# A nanobody against a bacterial SCP2 domain

The target was a bacterial SCP2 sterol-binding domain-containing protein: MRRSTTPMATQYHCTIADETIAVQLGKHEKPSITISMNESDYLDMINGKLNGQMAFMTGKLKIAGDMGLALKLQSLFKSRVGGTPATTVQQVIDGMAENFNKDASKGLNAIYQFDLA

The starting nanobody, numbered sequentially along its chain, was: QVQLVESGGGLVQAGGSLRLSCAASGRSFRILAAGWFRQAPGKEREFVAVVNWSDGPTDYAHSVKGRFTISRDNAKNTVYLQMNSLKPEDTAVYYCAVLVIYPGGRMALYWGQGTQVTVSS

The target site comprised helical residues Gln53, Met54, Phe56, Met57, Thr58, Met67 and Leu71, with Asn51 and Lys60 in loops. The binder met it with all three complementarity-determining regions (CDRs) and some framework. Every structure and binding outcome here came from computation, not experiment.

## The surface around target Met57

In terms of predicted binding, the first candidate, L99K, was a large step backward from the starting design. Binder Leu99, in CDR3, had rested against target Gln53, Phe56 and Met57; with lysine, no reliable pose emerged. Burying a charge against this largely nonpolar patch was probably costly.

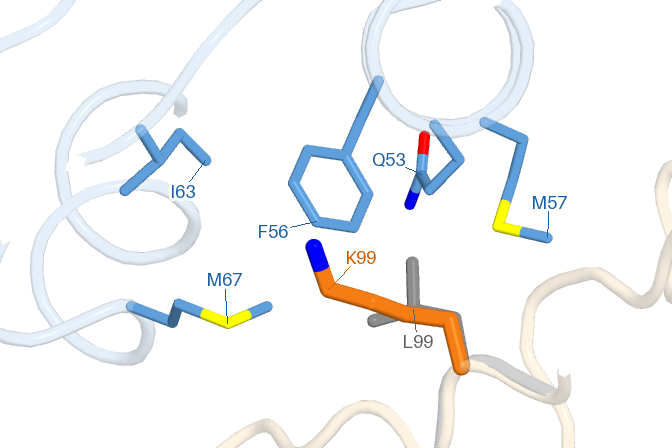
L99K overlaid on the earlier pose near target Gln53, Phe56 and Met57, with the old side chain gray, the new one orange and target residues blue. Dashes in these pictures mark polar contacts in a single prediction; only those that persist from model to model count as bonds in the text.

Incorporating V50E and G105Q was predicted to reduce affinity sharply. Binder Val50, in CDR2, had contacted target Met54, Met57 and Thr58, while CDR3 Gly105 only grazed target Gly68. The complex could no longer be modelled confidently. A carboxylate among methionines was the likelier culprit, though neither mutation was tested alone.

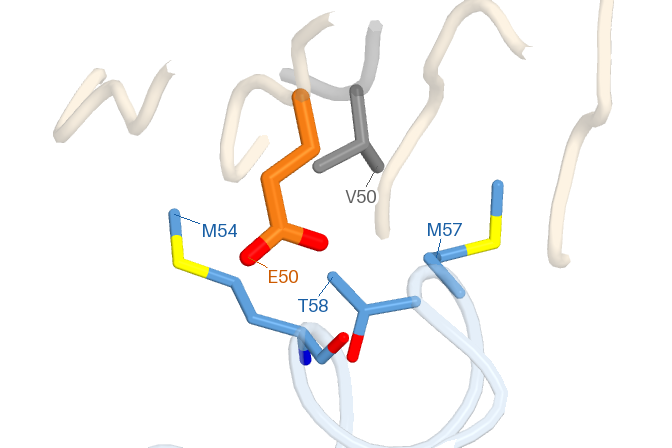
V50E beside target Met54, Met57 and Thr58.

## CDR1 and the CDR3 edge

In this model, A34G with I101R appeared to leave the binder no better or worse at binding. CDR1 position 34 brushed target Met57 either way. In CDR3, Arg101 lay against target Leu71, which isoleucine had hardly reached, but the added contact brought no net benefit and neither mutation was kept.

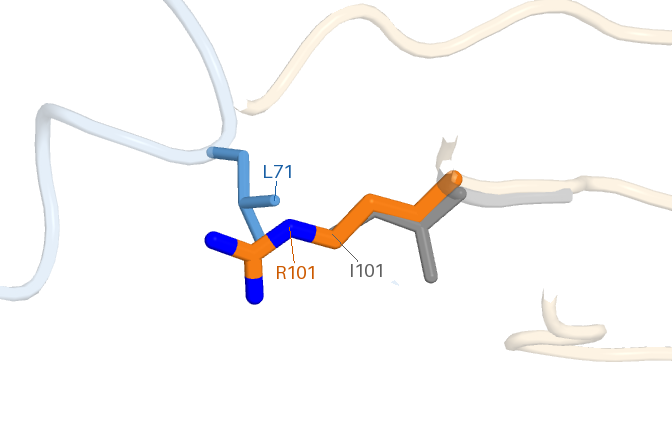
I101R beside target Leu71.

The binder with L32K was expected to bind less avidly than the running best. Both leucine and lysine at this CDR1 position leaned on target Gln53, so the contacts did not explain the loss. Leucine's branched, uncharged shape may have fitted better.

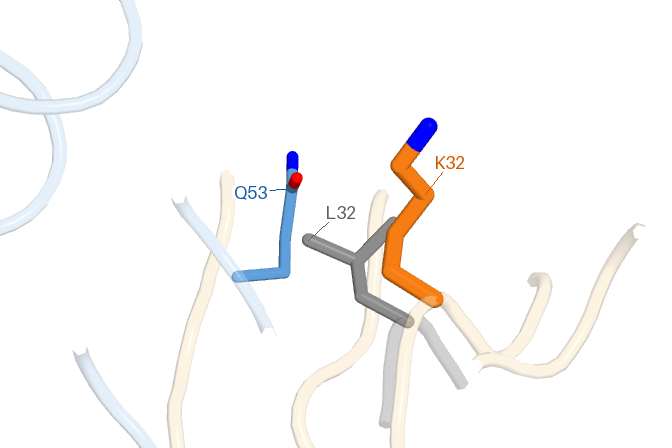
L32K beside target Gln53.

Modelled engagement of the target by the A33V variant intensified, making it the running best. In CDR1, Ala33 had contacted only target Met57, whereas valine also reached Gln53 and Met54. Binder framework residue Phe37 gained contact with Met57, although binder Asn52 lost its hydrogen bond to target Asn51. Two extra methyl groups apparently filled nonpolar space well enough to outweigh that loss.

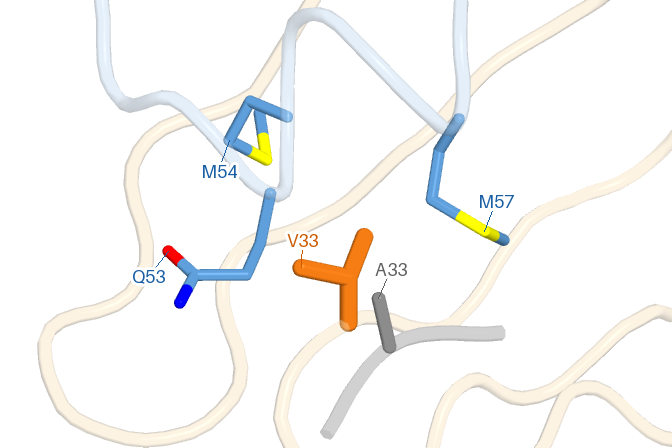
A33V beside target Gln53, Met54 and Met57.

## The CDR2 and CDR3 flanks

With V51F and G105L introduced, predicted affinity fell. CDR2 position 51 still only skimmed target Met54, and Leu105 lightly touched target Gly68 as well as the Leu71 that glycine now grazed. The added bulk made no firm contact, and the cause of the decline was unclear.

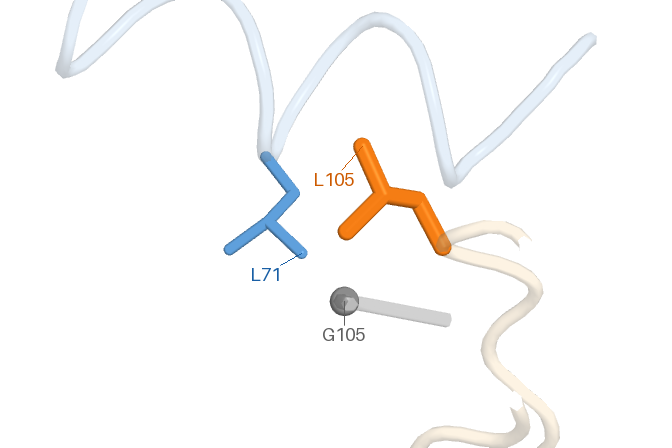
G105L beside target Leu71.

For predicted binding, the CDR3 pair R106F and L109F was a major setback. Position 106 had no lasting target contact with either side chain. Phe109 met target Phe56 and Met57 as leucine had, but binder Leu99 lost Met57. The larger ring may have crowded its neighbor, though the pairing left this uncertain.

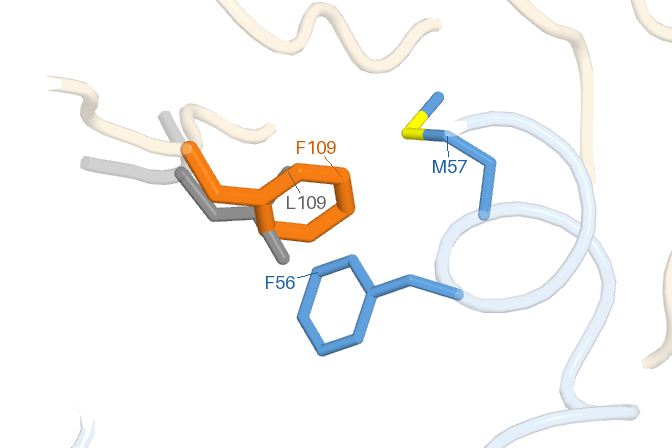
L109F beside target Phe56 and Met57.

## The center of the interface

Incorporating G35D was predicted to weaken binding greatly. Binder Gly35, in CDR1, had just touched target Met57, and aspartate left no credible pose. Both bulk and charge were probably unwelcome so close to the methionine.

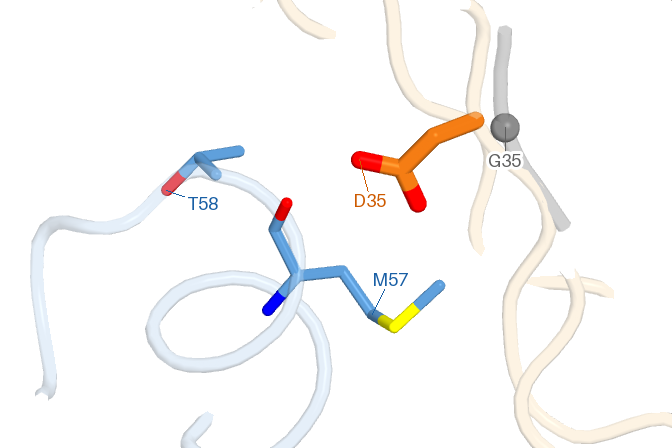
G35D beside target Met57 and Thr58.

In this model, L99K, now tried alongside Val33, again left the binder far worse at binding. Leucine's contacts with target Gln53, Phe56 and Met57 gave way to an unreliable pose, so better packing nearby evidently did not compensate for the lysine.

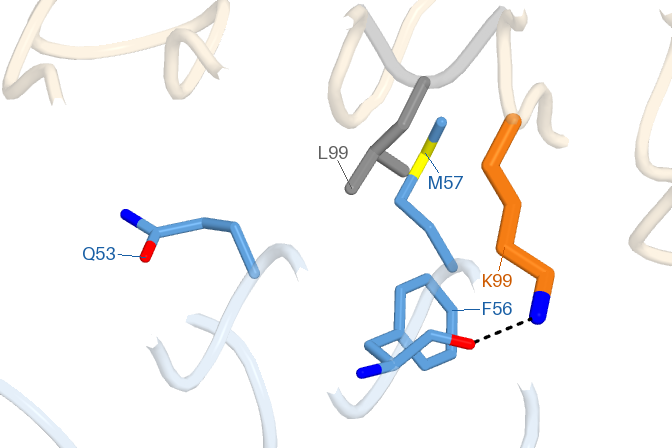
L99K beside target Gln53, Phe56 and Met57.

The binder with V50F and L99Y was expected to bind much less avidly than the running best. Its Val50 had covered target Met54 and Thr58, and its Leu99 the patch around Phe56. No convincing pose remained, suggesting that at least one aromatic ring was too large.

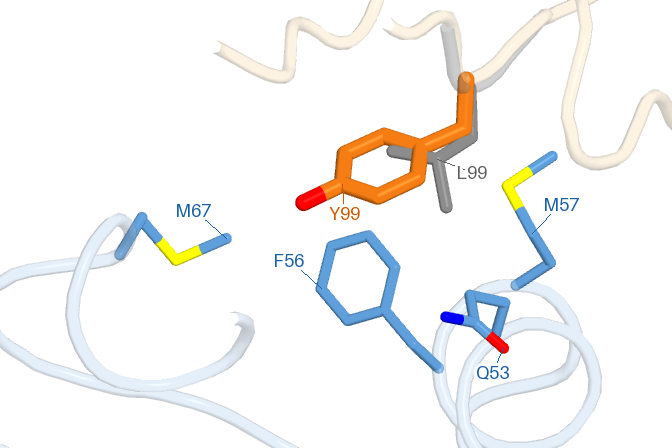
L99Y overlaid on the earlier pose near target Gln53, Phe56, Met57 and Met67.

Modelled engagement by the variant carrying V33L and D59N waned steeply, with no dependable pose. Binder Val33 had fitted against target Gln53, Met54 and Met57, while CDR2 Asp59 had formed a salt bridge with target Lys60. Leucine may have overfilled the space, and asparagine removed the bridging charge; either could have been responsible.

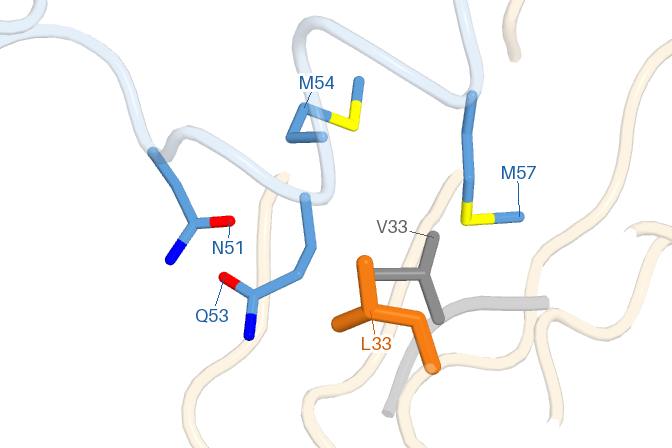
V33L beside target Asn51, Gln53, Met54 and Met57.

## The rim of the interface

With R106L introduced, predicted affinity held steady, and the running best stayed unchanged. Neither arginine nor leucine at this CDR3 position contacted the target consistently, which probably explained why removing the charge mattered so little.

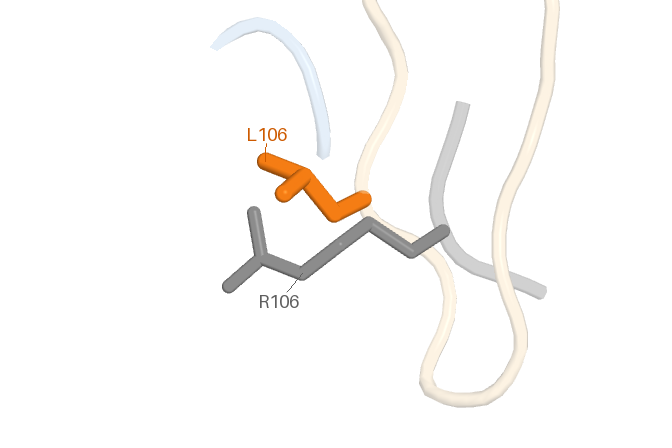
R106L, with no target residue near enough to be drawn.

In terms of predicted binding, P57S with G105D was an improvement, and this candidate became the running best. Binder position 57, in CDR2, only brushed target Met54 before and after. Asp105 settled against target Leu71, which glycine had merely grazed. Aspartate is an unusual partner for leucine, but its methylene group could have made contact while its charge faced solvent. Replacing proline might also have relaxed CDR2, so neither mutation could take sole credit.

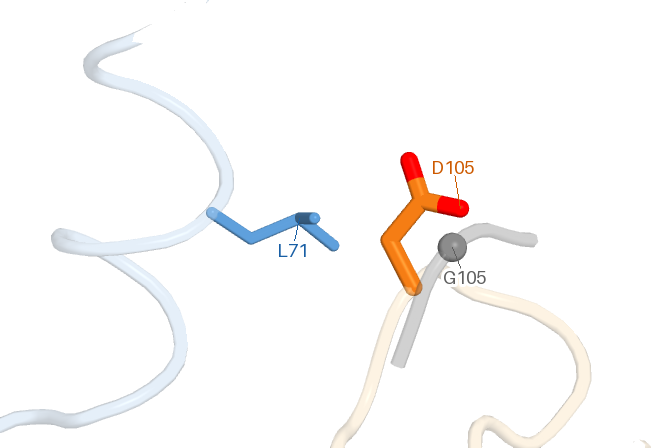
G105D beside target Leu71.

## The core and its neighbors

Incorporating L99M was predicted to reduce affinity. Methionine kept leucine's contacts with target Gln53 and Phe56 but lost Met57. Elsewhere, binder Val50, Asp105 and Met107 parted from target Thr58, Leu71 and Met67, respectively. Being nonpolar was apparently not enough here; leucine's branched shape seemed to help seat the whole interface.

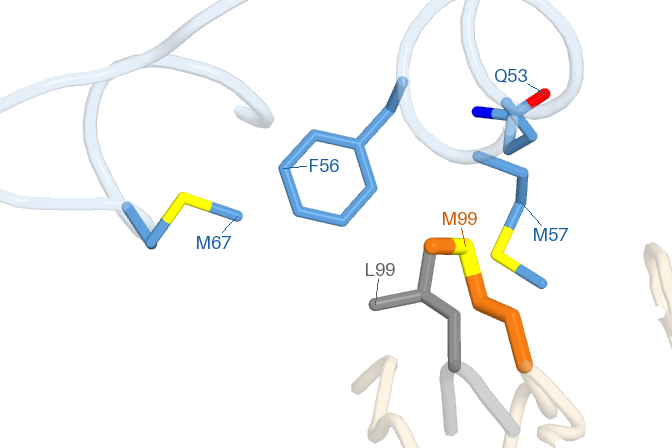
L99M beside target Gln53, Phe56, Met57 and Met67.

In this model, D59Q with L99Y appeared to leave the binder much worse at binding. Binder Gln59 lay against target Met54 and Thr58 instead of forming the salt bridge to Lys60. Binder Tyr99 kept target Gln53 and reached Leu71, but gave up Phe56 and Met57. The same three outlying contacts vanished as with L99M. Lost charge pairing and altered packing could both have contributed.

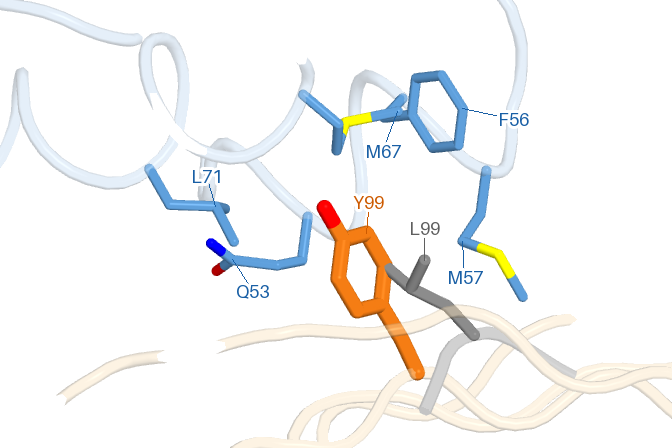
L99Y beside target Gln53, Phe56, Met57, Met67 and Leu71.

The binder with G35I was expected to bind far less avidly than the running best. Isoleucine pressed on target Met57 and Thr58, where glycine had made only a glancing contact with Met57. However, binder Phe37 lost Met57 and the Asp59 salt bridge broke. Since acidic and nonpolar replacements both fared badly, lack of room was the simplest inference.

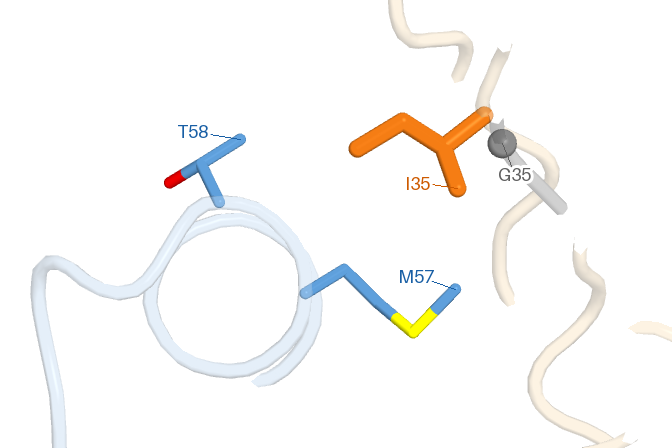
G35I beside target Met57 and Thr58.

## The outer loop positions

Modelled engagement by the variant with S57A and P103T persisted essentially unchanged, and neither mutation was retained. Binder Ala57 skimmed target Met54 as serine had, and CDR3 position 103 still had no stable target contact. The serine hydroxyl therefore seemed dispensable.

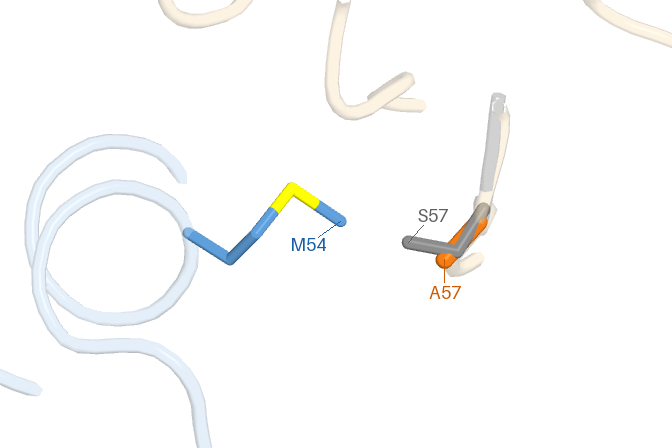
S57A beside target Met54.

## What this target wants from a binder

The best design overall carried A33V, P57S and G105D. It was predicted to bind far better than the starting nanobody, although its modelled interface was only moderately confident.

Its sequence was: QVQLVESGGGLVQAGGSLRLSCAASGRSFRILVAGWFRQAPGKEREFVAVVNWSDGSTDYAHSVKGRFTISRDNAKNTVYLQMNSLKPEDTAVYYCAVLVIYPGDRMALYWGQGTQVTVSS

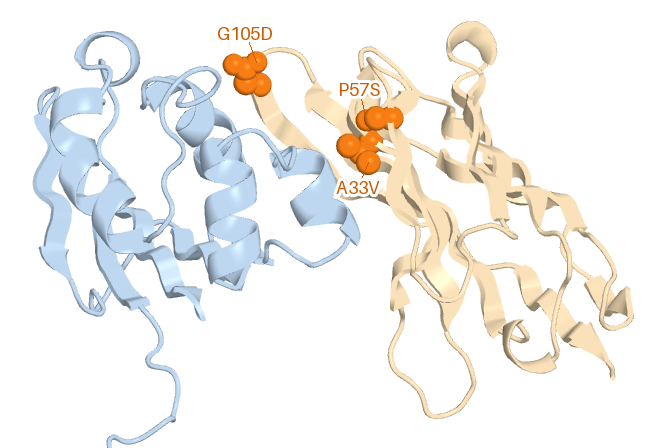
The whole final complex, with the target pale blue, the binder pale orange and side chains that differ from the start as orange spheres.

The predictions favored a closely fitted, nonpolar surface around target Met57, supplied by binder Val33, Phe37, Leu99 and Leu109, with Phe47 and Val50 covering target Thr58 and Val50 and Asn52 meeting Met54. The clearest preferences were valine over alanine at binder position 33, leucine at 99 and glycine at 35, with leucine also preferred to lysine at 32.

At the edges, the favored design paired binder Asp59 with target Lys60, laid Met107 across target Met67 and Leu71, and set Asp105 against Leu71, although none of these contributions was isolated. Binder position 106 accepted arginine or leucine alike.

The predictions argued against charge in the nonpolar center and against filling the space at Gly35. Aromatic rings at binder positions 50, 99 and 109 also looked unpromising, though they were tried only in paired mutations. An added contact appeared worthwhile only when the surrounding packing survived.